Substitutions in a minibinder against a cohesin domain

The target was the cohesin domain of cell surface glycoprotein 1 from Acetivibrio thermocellus.

Target sequence: VIMELDKTKVKVGDIITATIKIENMKNFAGYQLNIKYDPTMLEAIELETGSAIAKRTWPVTGGTVLQSDNYGKTTAVANDVGAGIINFAEAYSNLTKYRETGVAEETGIIGKIGFRVLKAGSTAIRFEDTTAMPGAIEGTYMFDWYGENIKGYSVVQPGEIVA

Starting binder sequence: SETEKIDVPLRLDGKLEIRLVEMEKIEKGKYIYYVLEQKVPAPDKETGEDILKPLYIVFVRDKEDPDRLRYAKFVFGSRDKLSFIN

Structure prediction before any mutation:
């Protein structure tokens, strides 16, 4: 799973587009993501509206995977923007039909998030676990069309942001 | 088991909506967990046969912050994968 930023050398007031991608994710059928940023340095925004992402806001747009209406879909979201956490999940909910009648969606875009630069300095956006739950396993999961965790994939973090 | 209707932004095989969703309520330590099971048609990895596989959807809140849920979790597989609650 890959996060790419359109720019990393920025000015206060600039909007950074973070694109979340998968490549060769075997039999990909869903994900859970926790994305950490410094909320004193960056404001998470909806790219289509420019509005701040809130606790219940679906945080991404412009995805190319998990977009079929044929296989059902389950989603959940609970962002903690005060802590700089974007936390959401999405999966096809009829995995039998997806495997039998579809093509595995192994490469593409999960979605895009905007970040407005609030303050000068160095910062970063990262895939991370949430630490808010005791004994939480991990915040980043990939699931295949068997409903099994995908293992052995790389996590590619973006470069450091300098504002 | 104890249940509660909570206002969560869930999509269950449909459009995303904010609605009151009846979820299992589990209190452990400082936290309250809300758990929903969705049974998902999936091929069995060993046999290829169509089975109903559990998907657990978990929200959590601190007891001292009752007005807000903070996190969403997806957990596929058996109930044993929820051992972090027990």
């Amino acid at each position: 799973v890959i996060m790419e930023l359109d720019k990393t050398k920025v000015k206060v007031g600039d909007i950074i587009t973070a694109t979340i991608k998968i490549e060769n994710m075997k039999n990909f059928a869903g994900y859970q993501l926790n994305i950490k940023y410094d909320p004193t340095m960056l404001e998470a925004i909806e790219l289509e509206t420019g509005s701040a992402i809130a606790k219940r806001t679906w945080p991404v747009t412009g995805g190319t995977v998990l977009q079929s209406d044929n296989y059902g879909k389950t989603t959940a979201v609970a962002n903690d923007v005060g802590a700089g956490i974007i936390n959401f999940a999405e999966a096809y909910s009829n995995l039998t039909k997806y495997r039998e009648t579809g093509v595995a969606e192994e490469t593409g875009i999960i979605g895009k998030i905007g970040f407005r630069v609030l303050k000068a300095g160095s910062t970063a956006i990262r895939f991370e676990d949430t630490t808010a739950m005791p004994g939480a396993i991990e915040g980043t999961y990939m699931f295949d069309w068997y409903g099994e965790n995908i293992k052995g994939y790389s996590v590619v973090q973006p470069g450091e942001i300098v504002a | 088991s104890e249940t509660e209707k909570i206002d969560v932004p869930l999509r269950l095989d449909g459009k995303l909506e904010i609605r009151l969703v009846e979820m299992e309520k589990i209190e452990k330590g400082k936290y309250i967990y809300y758990v929903l099971e969705q049974k998902v048609p999936a091929p069995d990895k060993e046999t290829g046969e169509d089975i109903l596989k559990p998907l657990y959807i978990v929200f959590v809140r601190d007891k001292e912050d009752p007005d807000r849920l903070r996190y969403a979790k997806f957990v596929f597989g058996s109930r044993d994968k929820l051992s972090f609650i027990n």

All structures and effects on binding described here came from computational prediction, not laboratory measurement.

The first mutant combined Ala42Met, Leu69Asp and Arg70Glu and was predicted to weaken binding greatly. The binder's Ala42 had rested against target Leu95 and hydrogen-bonded through its backbone to Thr96. The mutant could not be placed reliably on the target, so its contacts offered no explanation. The starting design remained the current lead.

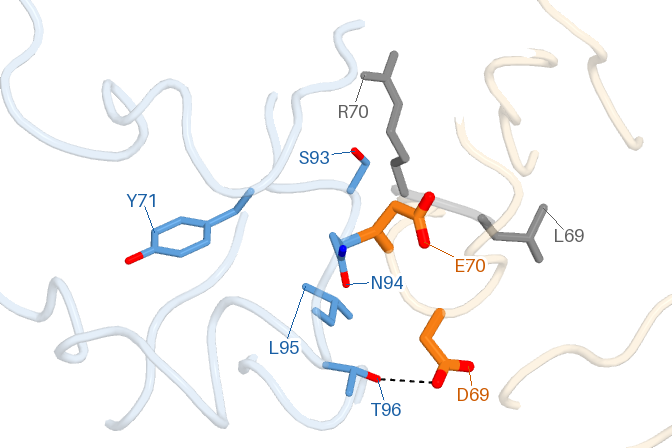
Arg70Glu and Leu69Asp, with the old binder overlaid on the new pose, old side chains in gray, new ones in orange, and target Tyr71 and Ser93 to Thr96 in blue. Throughout, dashed lines are the polar contacts of just the one model drawn; some don't hold up in repeat predictions, and the text doesn't count them.

Tyr71Leu was predicted to strengthen binding and became the current lead. On the binder's fifth strand, tyrosine had packed against target Asn87. Leucine contacted Gln32, Ala76, Asn87 and Phe88, with backbone hydrogen bonds to Gln32 and Asn87. The smaller nonpolar side chain probably let the strand settle closer.

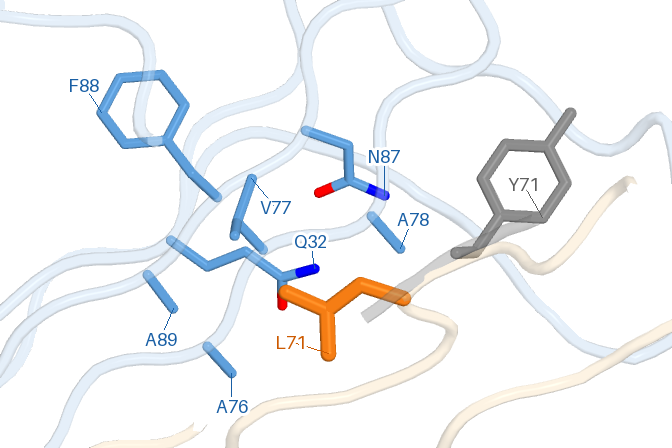
Tyr71Leu with target Gln32, Ala76, Asn87 and Phe88.

Lys53Tyr was expected to hurt and was dropped. Lysine, on the fourth strand, had formed a salt bridge with target Glu148 and hydrogen bonds to the backbone of Tyr146 and Gly147. Tyrosine still touched Gly147 and hydrogen-bonded to Glu148, apparently a poor exchange for a charged group serving several partners.

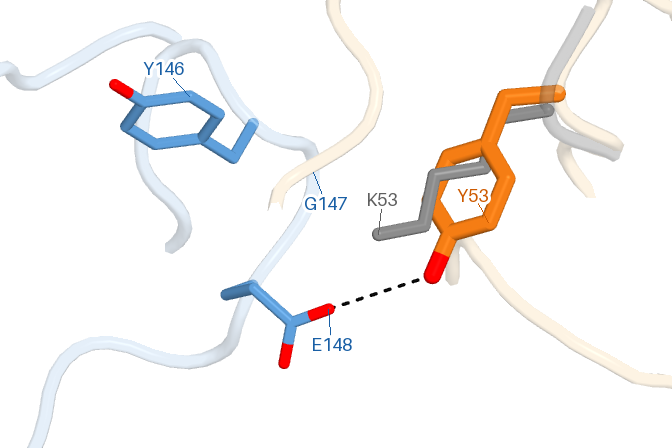
Lys53Tyr with target Tyr146, Gly147 and Glu148.

Leu71Lys weakened predicted binding and was set aside. Lysine lay against target Asn87 and Met133 but lost leucine's backbone hydrogen bonds and its packing with Gln32, Ala76 and Phe88. Burying a charge is costly, which may have kept it out of leucine's place.

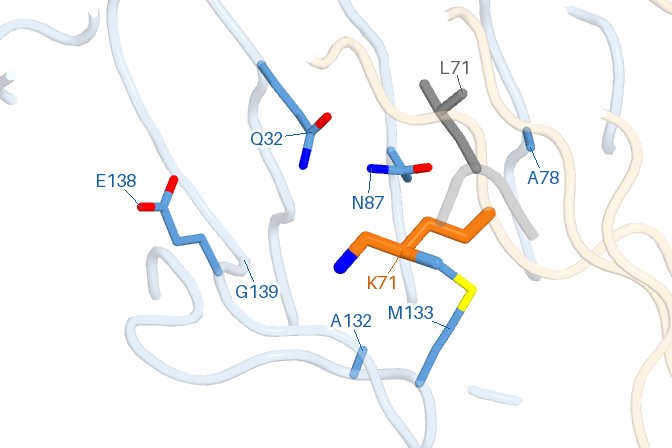
Leu71Lys with target Gln32, Asn87 and Met133.

Together, Pro9Glu, Asp13Tyr and Phe84His were expected to hurt, leaving the current lead unchanged. Glu9 gained a backbone hydrogen bond with target Val77, Tyr13 kept one with target Lys73, and position 84 traded target Gly135 for Ile137. These contacts did not explain the decline.

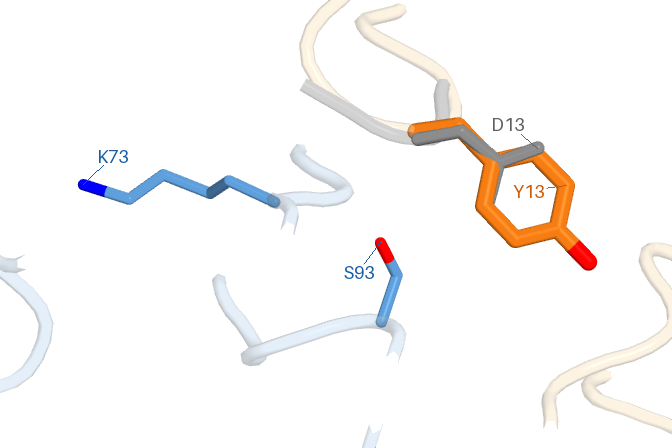
Asp13Tyr with target Lys73 and Ser93.

Asp7Gln, Pro9Leu and Pro43Val left predicted binding about the same and were not kept. Gln7 replaced a salt bridge to target Arg56 with a hydrogen bond, while Leu9 spread across Arg56, Thr57, Trp58 and Val77. Val43 gained target Thr96 but lost Leu95, Arg99 and Trp145. Gains and losses may have cancelled.

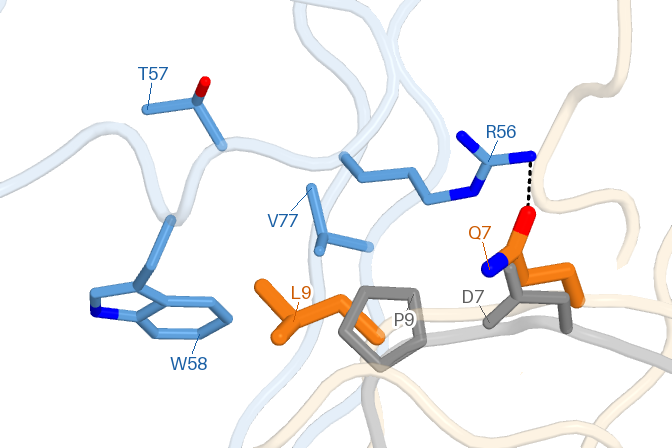
Pro9Leu and Asp7Gln with target Arg56, Thr57, Trp58 and Val77.

Pro9Leu, Pro43Ile and Lys73Gln were expected to help slightly, and all entered the current lead. On the third strand, Ile43 lay against target Thr96 and Tyr146. Gln73 met target Ile137, and neighbouring Ala72 gained a backbone hydrogen bond with target Glu138, while Leu9 only grazed the surface. No single substitution could be credited.

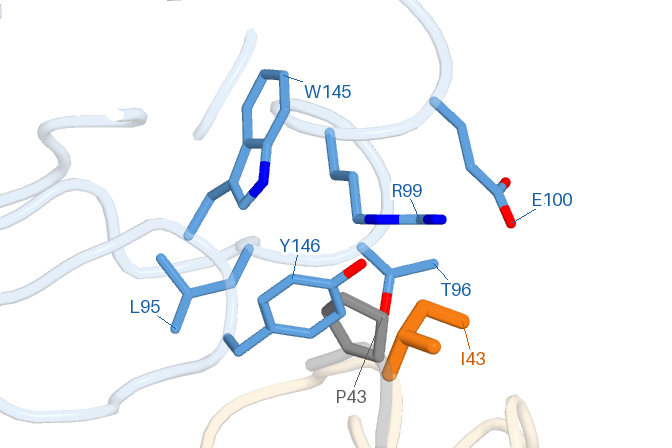
Pro43Ile with target Leu95, Thr96, Arg99 and Tyr146.

A mutant carrying Ala42Ile, Ala72Asp and Phe74His was predicted to weaken binding sharply and was discarded. Ile42 kept alanine's contacts, but Asp72 lost the backbone bond to target Glu138. His74 lost phenylalanine's packing against target Thr74, Ala76, Ala91 and Phe143, a largely nonpolar patch that plausibly suited the larger, more hydrophobic ring.

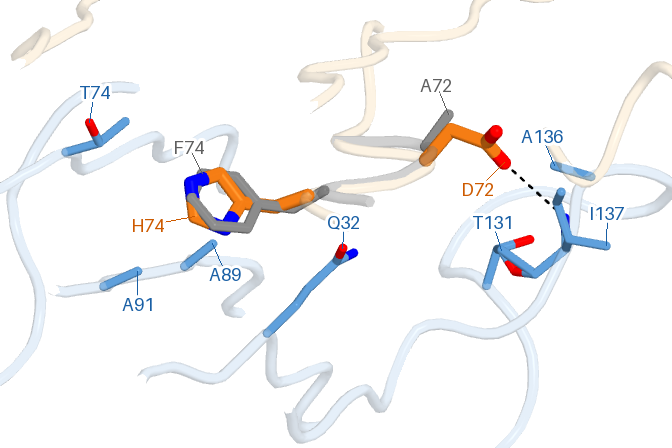
Phe74His and Ala72Asp with target Gln32, Thr74, Ala89 and Ile137.

Tyr33Arg, Gln73Val and Phe74Ser were expected to hurt and were not retained. Val73 packed against target Gln32 and Phe143, but neither Arg33 nor Ser74 held a consistent contact. Since Tyr33 had been marginal to the interface, removing the phenylalanine ring seemed the likelier cause.

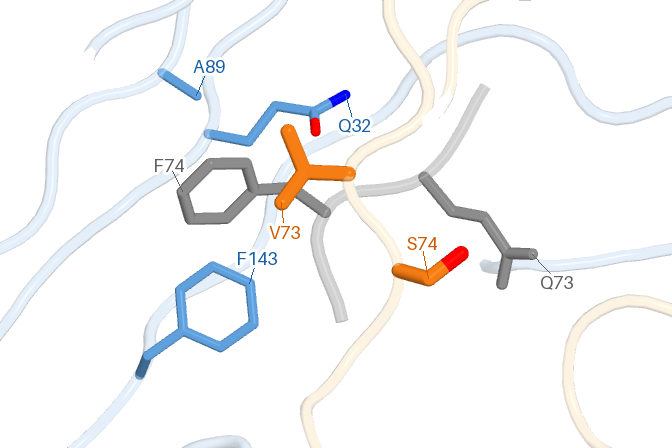
Phe74Ser and Gln73Val with target Gln32, Ala89 and Phe143, the old binder overlaid on the new pose.

With Ala42Asn, Lys53Trp and Asp67Gln, predicted binding was far weaker, and the current lead stood. Asn42 added hydrogen bonds to target Arg99 and Tyr146, and Gln67 added one to target Lys55. Trp53, however, lost the salt bridge to target Glu148 and the bonds to the nearby backbone, echoing the tyrosine substitution there.

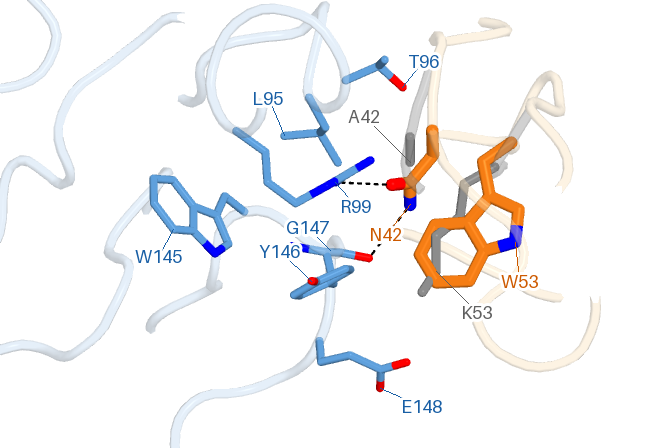
Ala42Asn and Lys53Trp with target Arg99, Tyr146, Gly147 and Glu148.

Lys15Glu, Val40Ile and Asp67Ser made little predicted difference and were left behind. Position 15 had no lasting contact with either charge, and Ile40 covered target Ser93 and Leu95 as valine had. Ser67 gained a backbone hydrogen bond to target Lys55, while binder Arg70 lost its salt bridge with target Asp80.

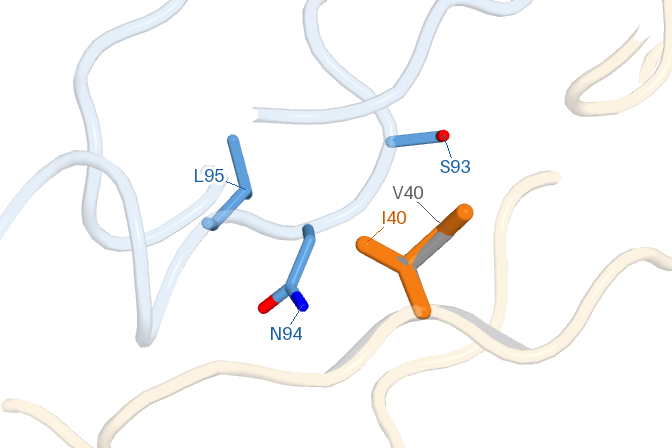
Val40Ile with target Ser93, Asn94 and Leu95.

Val8Asp, Gln38Thr and Gln73Thr were expected to hurt greatly and were dropped. Asp8 formed a salt bridge with target Arg56, but binder Asp7 lost its own. Thr38, perhaps too short, lost glutamine's hydrogen bond and packing with target Thr74, and Thr73 only brushed target Ile137.

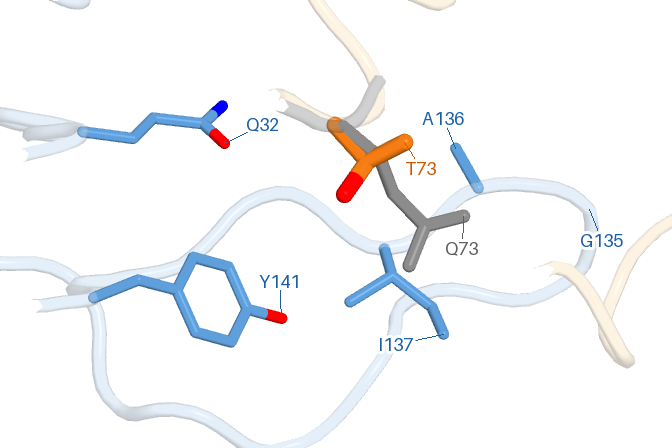
Gln73Thr with target Gln32, Ile137 and Tyr141.

Combining Asp7Asn, Val40Ile and Ile43Pro was predicted to weaken binding, so none was kept. Neutral Asn7 lost the salt bridge to target Arg56, and Ile40 preserved valine's contacts. Pro43 regained target Leu95, Arg99 and Trp145 while losing Thr96. Touching more residues there did not guarantee a better design.

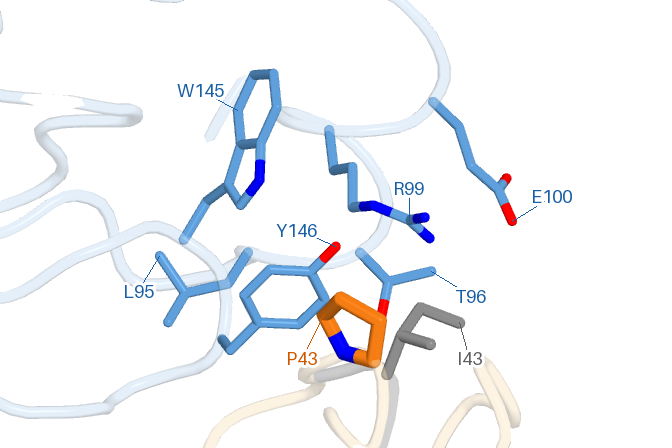
Ile43Pro with target Leu95, Thr96, Arg99 and Trp145.

Ile43Arg alone left predicted binding essentially unchanged and was not adopted. Arginine kept contact with target Tyr146 and lay against Arg99 despite their shared positive charge, suggesting a tolerant position with no strict need for isoleucine.

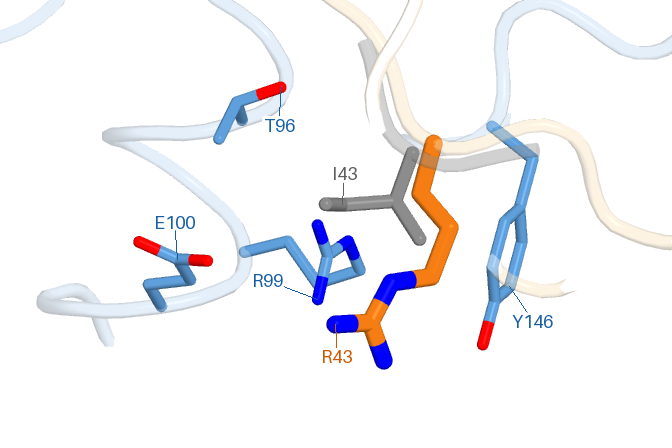
Ile43Arg with target Thr96, Arg99, Glu100 and Tyr146.

Gln38Asn, Leu69Asn and Gln73Val were predicted to weaken binding severely and went no further. Asn69 reached target Lys55, but Val73 lost the packing against target Ile137. Asn38, with glutamine's amide on a shorter stem, scarcely reached target Thr74, again suggesting that length mattered there.

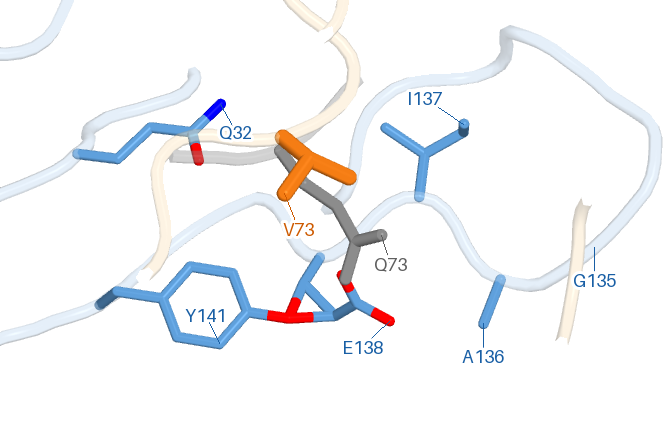
Gln73Val with target Gln32, Ile137 and Glu138.

Ile43Pro, Leu71Tyr and Gln73Val were expected to hurt slightly, and the current lead stayed. Pro43 recovered its earlier contacts, and Val73 touched target Gln32 and Ile137. Tyr71 found new neighbours, including target Asn34 and Ile85, but lacked the backbone bonds to Gln32 and Asn87, consistent with the earlier preference for leucine.

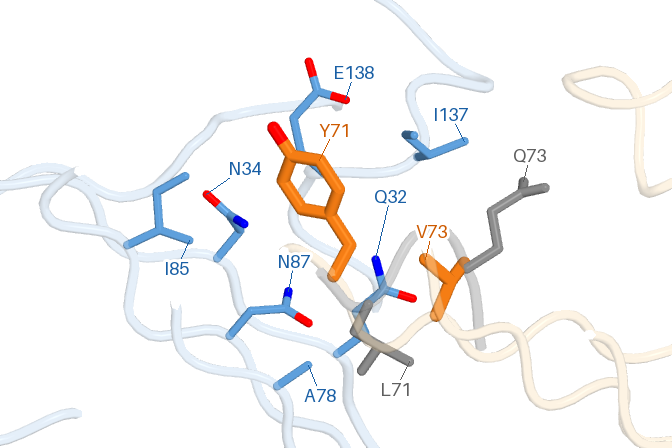
Leu71Tyr and Gln73Val with target Gln32, Asn34, Asn87 and Ile137.

For Leu55Asn, Arg68His and Gln73His, the prediction was much weaker binding, and the mutant was discarded. Hydrogen bonds replaced Leu55's packing against target Thr74 and Arg68's salt bridge with target Asp80, while His73 met target Tyr141. The binder also shifted, and its Arg11 and Asp13 lost their backbone pairing with target Thr75 and Lys73, probably a costly disruption.

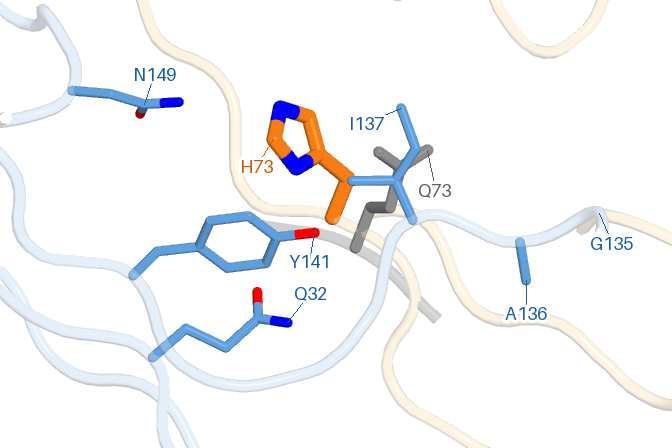
Gln73His with target Gln32, Ile137 and Tyr141.

Asp7Lys, Ile18Asp and Ser83Ile were predicted to strengthen binding slightly and were carried forward. Lys7 put a positive charge near target Arg56, but Asp18, on the second strand, took over the salt bridge. In a binder loop, Ile83 exchanged serine's hydrogen bond to target Gly135 for packing against Gly135 and Ile137. Either the relocated bridge or the nonpolar contact could have helped.

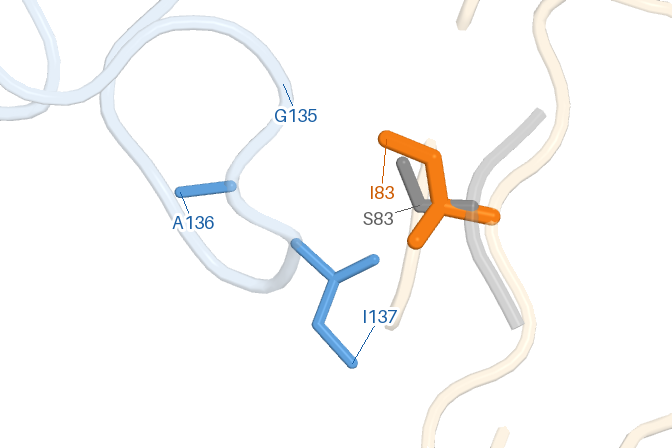
Ser83Ile with target Gly135, Ala136 and Ile137.

That mutant was the best design overall, with a confidently modelled interface and predicted binding far stronger than at the start. It carried Asp7Lys, Pro9Leu, Ile18Asp, Pro43Ile, Tyr71Leu, Lys73Gln and Ser83Ile.

Final binder sequence: SETEKIKVLLRLDGKLEDRLVEMEKIEKGKYIYYVLEQKVPAIDKETGEDILKPLYIVFVRDKEDPDRLRLAQFVFGSRDKLIFIN

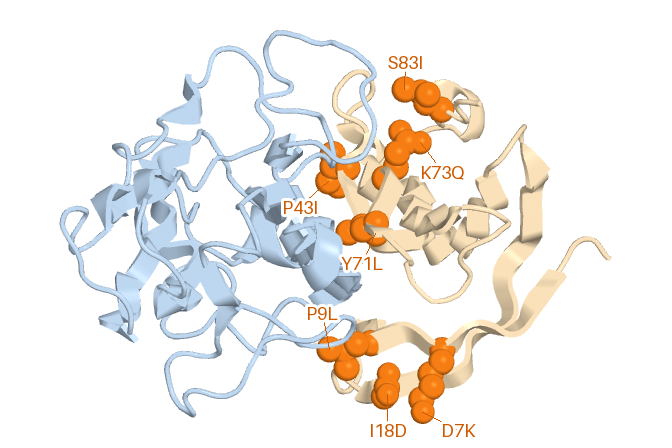
The final complex, with the target in pale blue, the binder in pale orange and side chains that differ from the start as orange spheres.

Against this target, the predictions favored nonpolar anchors on the binder's fifth strand: Leu71 against target Gln32, Ala76, Asn87 and Phe88, and Phe74 against target Ala76, Ala89, Ala91 and Phe143. They also favored a positive Lys53 beside target Glu148. Single substitutions supported the choices at 53 and 71, while the case for Phe74 rested on combined ones.

More tentatively, they favored a small Ala42, a long polar Gln38 reaching target Thr74, an acidic partner for target Arg56, and intact backbone pairing with target Lys73 and Thr75. Binder position 43 allowed more freedom. The predictions argued against tyrosine or lysine at binder position 71, aromatic rings at 53, smaller polar residues at 74 and shorter side chains at 38.